The target is a cupin domain protein from Archaea, with the sequence: MRKMVVVDPEKIEWEAVKELPEGAWIKMLSIDEETGAFSALFKFDKGFHEPRHNHPSDHDIVIRTGKLVDAEGKEVKKGMFFFAPAGEEHGPFDAPDECVFYAYFNGPAF

The starting nanobody, numbered sequentially along its chain, is: QVQLVESGGGLVQAEGSLRLSCLVSGDYYNLFLMGWYRQAPGKQREFVARIIGDDDIRYADSVRGRFTISKDNSKKTLYLQMGSLQPEDTAVYYCRLLDLRDYWGQGTQVTVSS

Structure prediction before any mutation:
Amino acid sequence: MRKMVVVDPEKIEWEAVKELPEGAWIKMLSIDEETGAFSALFKFDKGFHEPRHNHPSDHDIVIRTGKLVDAEGKEVKKGMFFFAPAGEEHGPFDAPDECVFYAYFNGPAF
Amino acid sequence: QVQLVESGGGLVQAEGSLRLSCLVSGDYYNLFLMGWYRQAPGKQREFVARIIGDDDIRYADSVRGRFTISKDNSKKTLYLQMGSLQPEDTAVYYCRLLDLRDYWGQGTQVTVSS
Repeated sequence: MRKMVVVDPEKIEWEAVKELPEGAWIKMLSIDEETGAFSALFKFDKGFHEPRHNHPSDHDIVIRTGKLVDAEGKEVKKGMFFFAPAGEEHGPFDAPDECVFYAYFNGPAF
Repeated sequence: QVQLVESGGGLVQAEGSLRLSCLVSGDYYNLFLMGWYRQAPGKQREFVARIIGDDDIRYADSVRGRFTISKDNSKKTLYLQMGSLQPEDTAVYYCRLLDLRDYWGQGTQVTVSS
């Protein structure tokens, strides 16, 4: 079970997400040591293309700035919520401008 | 590829000390949660100690006061200083790195003789 925390993301440095193409960054906020569930901020640089993919865990995201655009042109914009269950293929997504989003994963992302 | 390589295990007499090291090699972005776990023959793997970030440390009750976890981010190395070792500390000790992915080392044997 995760502990109660208050975290100031301005005191955390962005770090590259090595499992993704260049241009994806993370700030880890909290993690459950037993399950690997975590909360983080992610940032995609302007023009970033996230390939079609899945994760071993469910995940929720909420867009804080910018937007993600899927292959059909459907937008996930500021304030919108996206969910994908474990193992379900999703994407690709493009970030036409810098996009920052909060994500919760109920286990490891990879 | 990210790899965790433990070292510093060996044979030691009861009440002795050992220092384990875990080197994180490969292309990775941070050392968010790192920890030590151990598995004695015929038993399930059990938690020993972990550090989140630089200063959120927790120990199993059985090792509190005897073991000290620390890390050196510049050397990408996690440490476990083990003191007042007892035969029941005999186990394979595993290093863990948990962030976006859950990484485990291959382990290092610690054997404490009476």

All structures and changes in binding described here are computed rather than measured.

The first variant changes the binder's Y to I at position 29, L to V at position 98 and Y to F at position 103, and the result is a predicted decline in binding. Originally, Y29 in CDR1 rests against target E15, while in CDR3 L98 packs against target I31, E33 and G36, and Y103 grazes target E19. The variant cannot be placed reliably on the target. Its smaller side chains may cover these surfaces less well, and the starting design remains the running best.

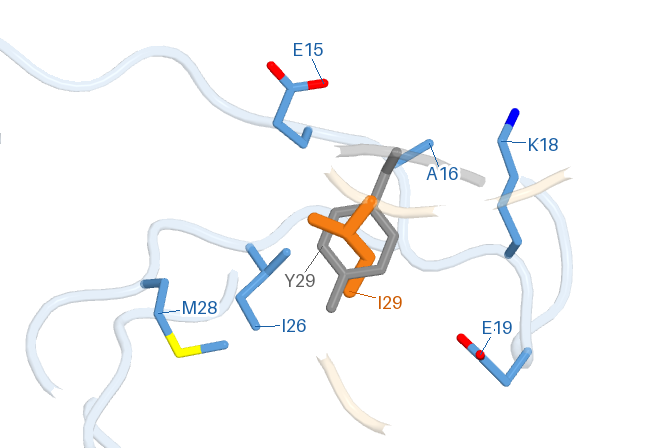
Y to I at binder position 29 near target E15, K18 and E19, with the old side chain gray, the new one orange and target residues blue. Only one of the repeated predictions is pictured each time, with dashes for its possible hydrogen bonds; the discussion ignores those that don't recur across predictions.

Should F to Y at position 32, R to K at position 96 and Y to K at position 103 be made, recognition is predicted to deteriorate. Binder F32 lies against target M28, S30 and I31, and binder R96 hydrogen-bonds to the backbone of target E33. Lysine may not reproduce that bond, but no dependable structure emerges to check this.

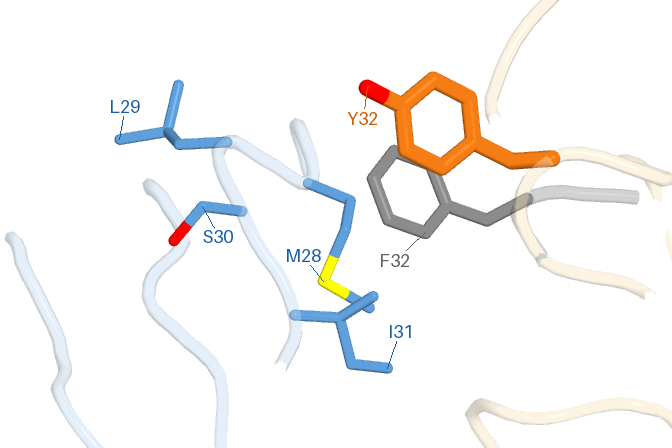
F to Y at binder position 32, overlaid on the earlier pose, near target M28, S30 and I31.

It would seem that Y to W at position 29, R to N at position 96 and L to Y at position 98 leave predicted affinity lower. The binding geometry is again uncertain. Asparagine may be too short to reach the backbone of target E33, and the larger rings may fit poorly.

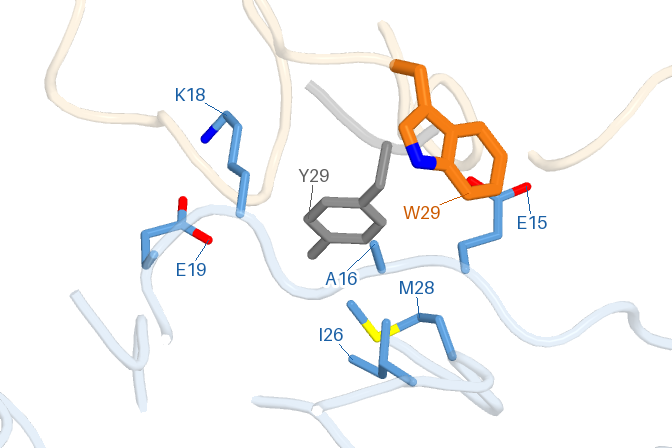
Y to W at binder position 29, overlaid on the earlier pose, near target E15, K18 and E19.

Introducing D to S at position 99 gives an improvement in predicted binding, and this variant becomes the running best. The aspartate only brushes target M28 and I31, and the serine only I31. With no new contact formed, the benefit plausibly comes from removing a charge beside hydrophobic residues.

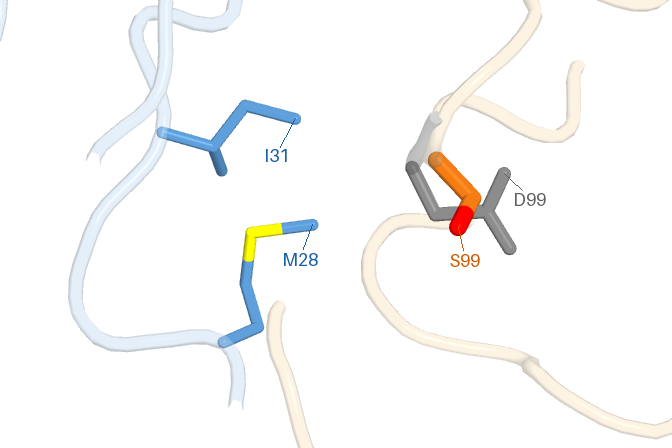
D to S at binder position 99 beside target M28 and I31.

Should R to A at position 58 be made, recognition is expected to continue essentially unaltered. This CDR2 arginine forms a salt bridge with target E33, whereas alanine makes no lasting contact. The bridge appears dispensable, perhaps because binder R50 also pairs with E33. The substitution is not retained.

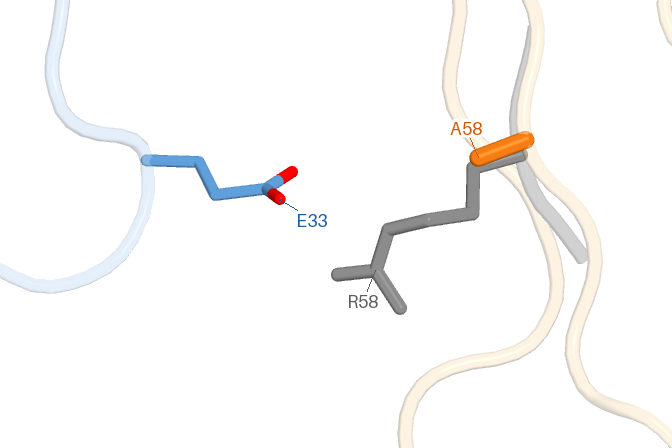
R to A at binder position 58 beside target E33.

Y to P at position 28 appears to leave modelled affinity lower. The tyrosine's marginal contact with target K18 disappears. So small a loss hardly explains the result, and proline may also constrain CDR1 unfavourably.

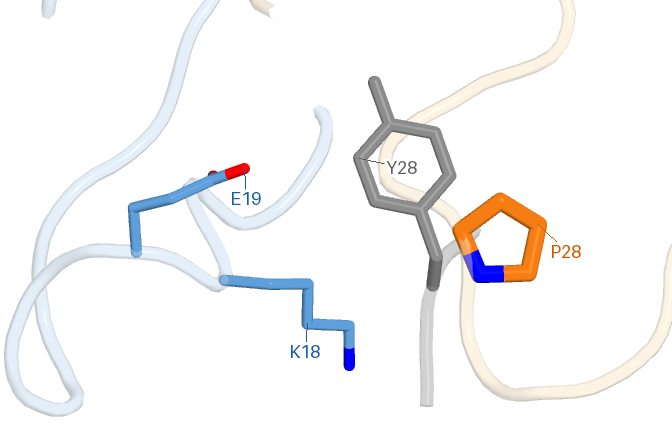
Y to P at binder position 28 near target K18 and E19.

Introducing F to Y at position 32 and L to E at position 98 brings a large decline in predicted binding. In the running best, F32 meets target M28 and L98 meets target I31, E33 and G36, but the variant has no reliable placement. A carboxylate beside the target's hydrophobic I31 and acidic E33 is a likely liability, although its effect is not isolated.

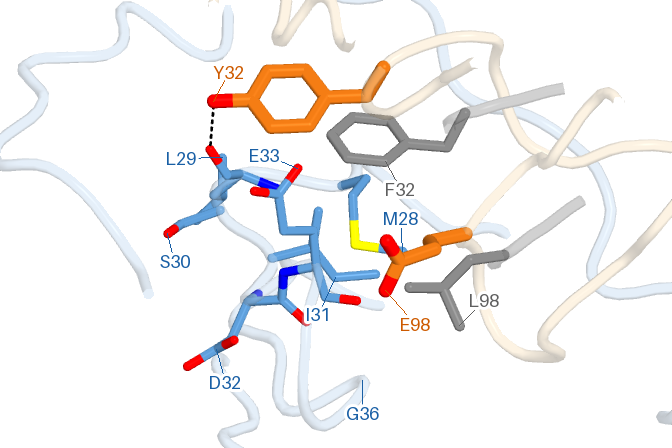
L to E at binder position 98 and F to Y at position 32, with target M28, I31, E33 and G36.

Should L to V at position 33, R to K at position 58 and R to G at position 101 be made, computed recognition deteriorates. Valine preserves the packing against target E33, but lysine loses the salt bridge to it. Glycine only skims target P108 and F110, where arginine packed against F110, and binder L100 loses its packing with target A109. Since R58 appears dispensable, the CDR3 losses are the likelier cause.

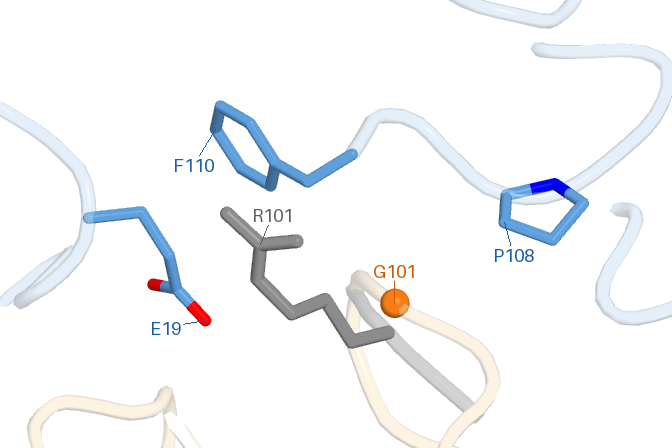
R to G at binder position 101 near target E19, P108 and F110.

It would seem that L to M at position 100 leaves predicted affinity about where it was. Both side chains nestle against target I26, F38, A109 and F110, and the backbone hydrogen bonds to the last two persist. Methionine exchanges target E19 for V17 and F42, suggesting that this site accepts either flexible hydrophobic residue. Leucine stays.

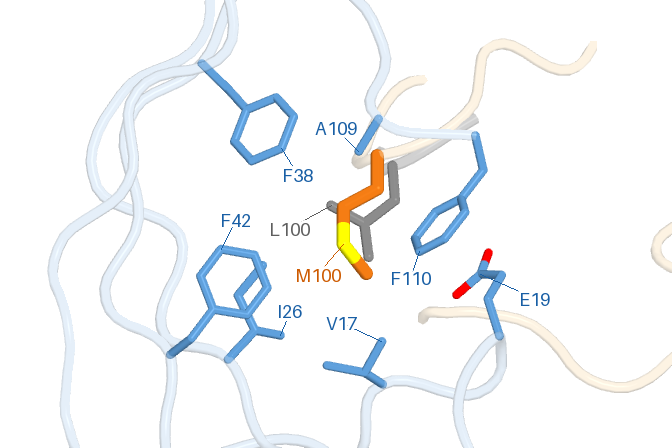
L to M at binder position 100 among target V17, I26, F38, F42 and F110.

Introducing Y to R at position 28, N to S at position 30 and I to R at position 52 yields better predicted binding, and all three are carried forward. Previously, these positions touched the target lightly at most. Now R28 hydrogen-bonds to the backbone of target K18 and L20, while S30 bonds to the backbone of target A16 and K18 and also to E19. R52 just reaches target I31 and E33. The new bonds and added positive charge may both suit this acidic surface.

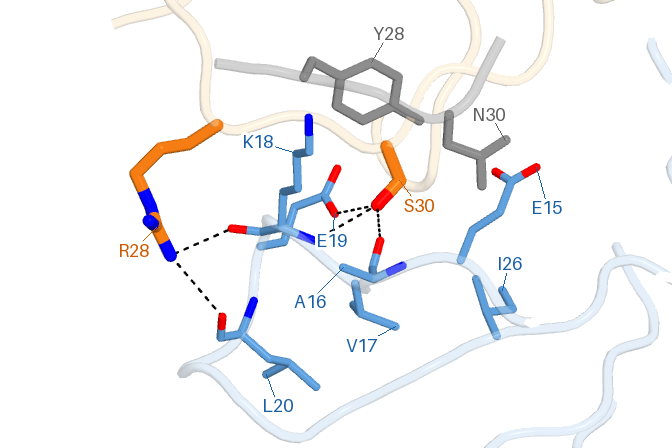
N to S at binder position 30 and Y to R at position 28, along target residues E15 to L20.

Should Y to M at position 29 and R to E at position 52 be made, recognition is predicted to deteriorate sharply. The binder shifts, and light contacts give way to M29 packing against target K18 and E52 forming a salt bridge with target K3. Binder D27, R28 and D56 gain polar contacts, while S30 loses its bonds to target K18 and E19. This mixed exchange does not readily explain so large a decline.

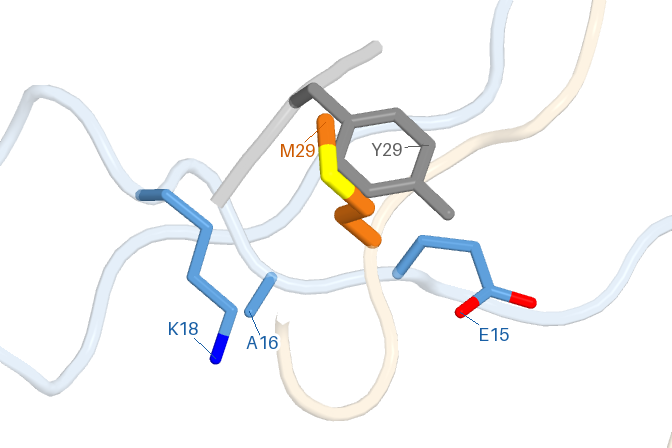
Y to M at binder position 29 near target E15, A16 and K18, with the old binder overlaid on the new pose.

D to K at position 27 with L to E at position 98 appears to leave modelled affinity far lower. D27 has only a glancing contact with target K18, whereas L98 sits against target I31, E33 and G36. No trustworthy complex is obtained, but a second steep decline with glutamate at position 98 strengthens the case against it.

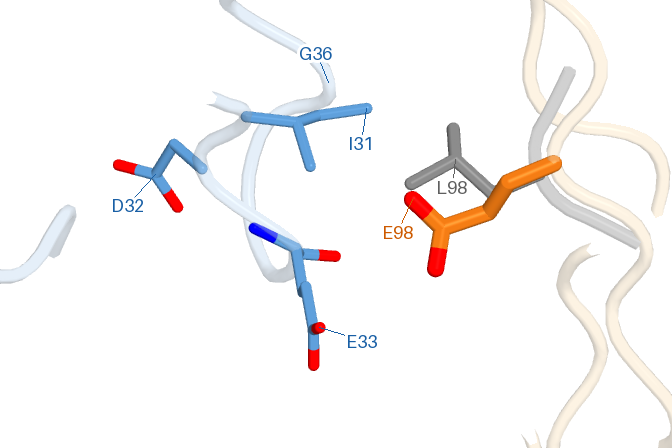
L to E at binder position 98, overlaid on the earlier pose, beside target I31, E33 and G36.

Introducing F to L at position 32 and L to N at position 100 produces a large predicted loss of binding, with no settled placement. Asparagine is probably too polar to replace leucine against target I26, F38 and F110. Altered packing between binder position 32 and target M28 may also contribute.

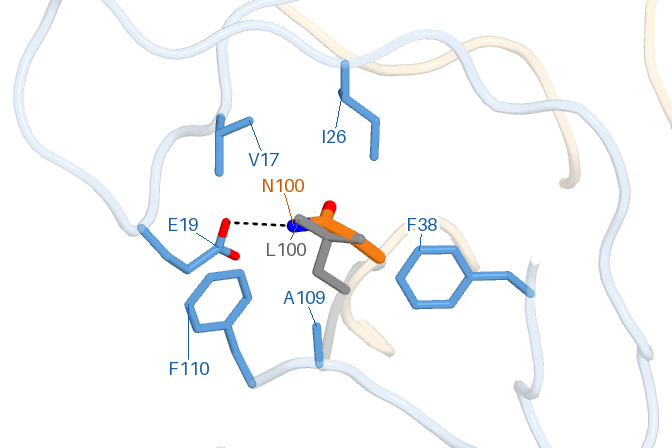
L to N at binder position 100 among target I26, F38, A109 and F110.

Should Y to H at position 29, R to P at position 50 and D to Y at position 102 be made, expected recognition falls steeply. Y29 lightly touches target K18 and E19, and D102 target P108, whereas R50 forms a salt bridge with target E33. The new contacts are uncertain, but proline cannot keep that bridge and may distort the binder's backbone.

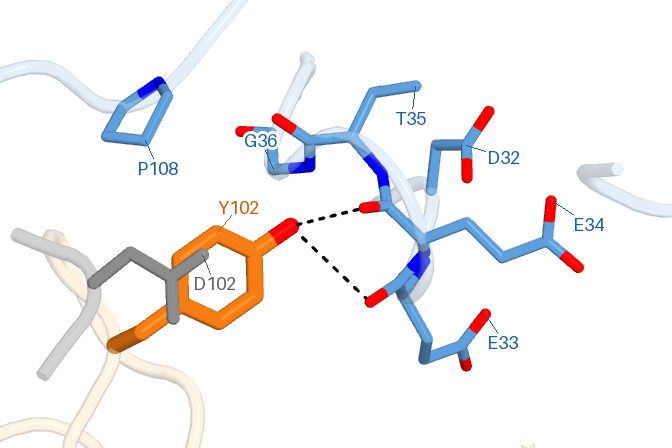
D to Y at binder position 102 near target E33, E34 and P108.

It would seem that R to P at position 50, L to R at position 98 and R to K at position 101 leave predicted affinity much lower. The variant cannot be positioned with confidence. It removes the R50 bridge to target E33, puts a charge where leucine met target I31, and alters the residue lying against target F110, any of which could matter.

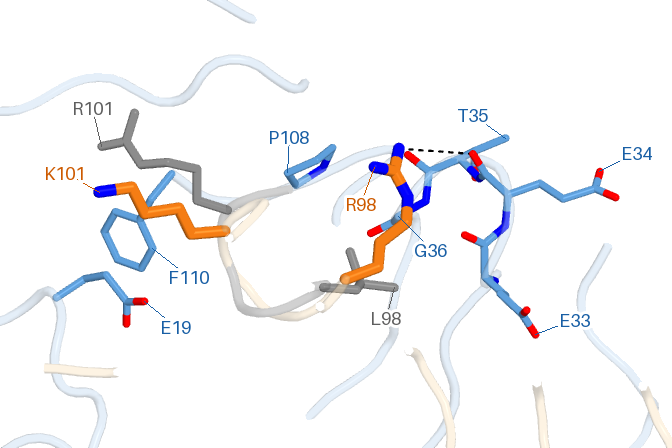
L to R at binder position 98 and R to K at position 101, with target E19, E33, G36 and F110.

Introducing F to D at position 32 and S to Y at position 99 gives a large improvement in predicted binding, and a new running best. D32 makes no persistent contact, but Y99, replacing a serine that grazed target E19, takes over the packing against target M28 from F32. Binder D27 now packs against target K18, and Y29 against target E15 and V17, although S30 loses its bonds to target K18 and E19. Removing one ring may make room for the other, but neither substitution is tested alone.

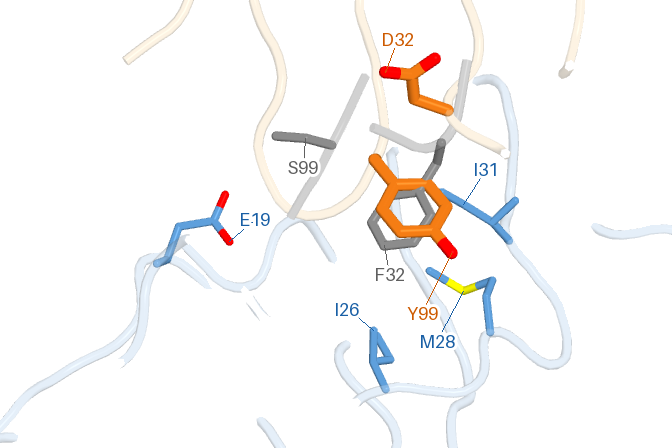
F to D at binder position 32 and S to Y at position 99, with target E19, I26, M28 and I31.

Should S to L at position 30, R to Y at position 50 and R to I at position 52 be made, modelled recognition deteriorates greatly. L30 keeps a backbone hydrogen bond to target E15 but trades the side-chain bond for packing. Y50 likewise replaces the salt bridge to target E33 with packing, and I52 loses faint contacts with target M28 and I31. Binder Y29 and Y99 gain packing, which apparently cannot compensate for depriving the target's glutamates of polar partners.

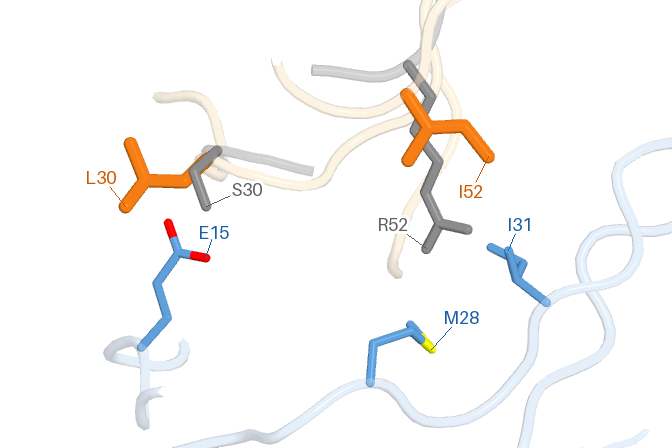
S to L at binder position 30 and R to I at position 52, near target E15, M28 and I31.

R to P at position 28, L to A at position 33 and R to L at position 52 appear to leave computed affinity far lower. Alanine gives up the leucine's packing against target I31 and E33, although L52 now meets E33. P28 still grazes target K18 but no longer E15. Binder S30 also loses its bonds to target E15, and L98 its packing with target I31, suggesting a disturbance that spreads beyond the substituted sites.

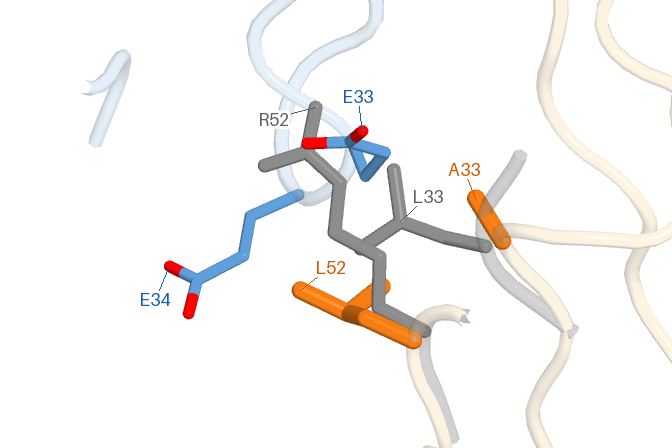
L to A at binder position 33 and R to L at position 52 near target E33 and E34, with the old binder overlaid on the new pose.

The best design overall carries R28, S30, D32, R52 and Y99. Its interface is modelled with confidence, and it is predicted to bind far better than the starting nanobody. Its sequence is: QVQLVESGGGLVQAEGSLRLSCLVSGDRYSLDLMGWYRQAPGKQREFVARIRGDDDIRYADSVRGRFTISKDNSKKTLYLQMGSLQPEDTAVYYCRLLYLRDYWGQGTQVTVSS

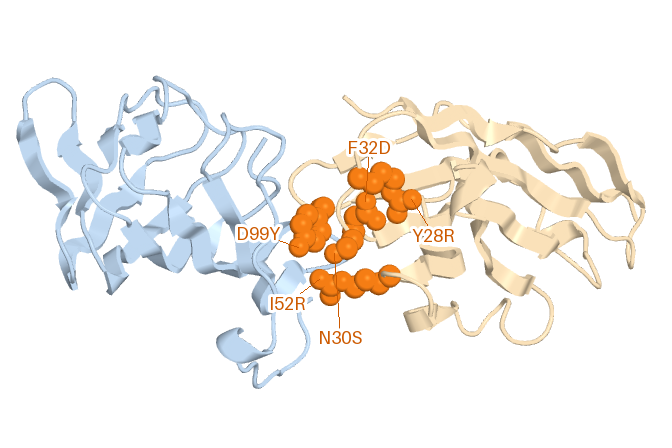
The final complex, with the target pale blue, the binder pale orange and side chains that differ from the start as orange spheres.

For this target, the predictions favour a hydrophobic centre bordered by polar contacts. Binder position 100 suits leucine or methionine against target I26, F38 and F110, with its backbone bonded to target A109 and F110. Leucines at binder positions 33 and 98 cover target I31 and E33, and target M28 is best served by binder Y99 accompanied by D32. Around this centre, binder R50 pairs with target E33, R96 bonds to the neighbouring target backbone, and R101 engages target E19 and F110. In CDR1, Y29 and a small hydrogen-bonding residue at position 30 suit the target loop from E15 to E19. Binder R58 is replaceable, whereas every variant that removes R52 fares much worse, despite its sparse contacts.

The predictions argue against charge at binder position 98, a polar residue at 100, proline at 28 or 50, truncation at 33 or 101, and exchanging the polar partners of target glutamates for packing alone. Apart from proline at position 28, these cautions are inferred from substitutions made in combination.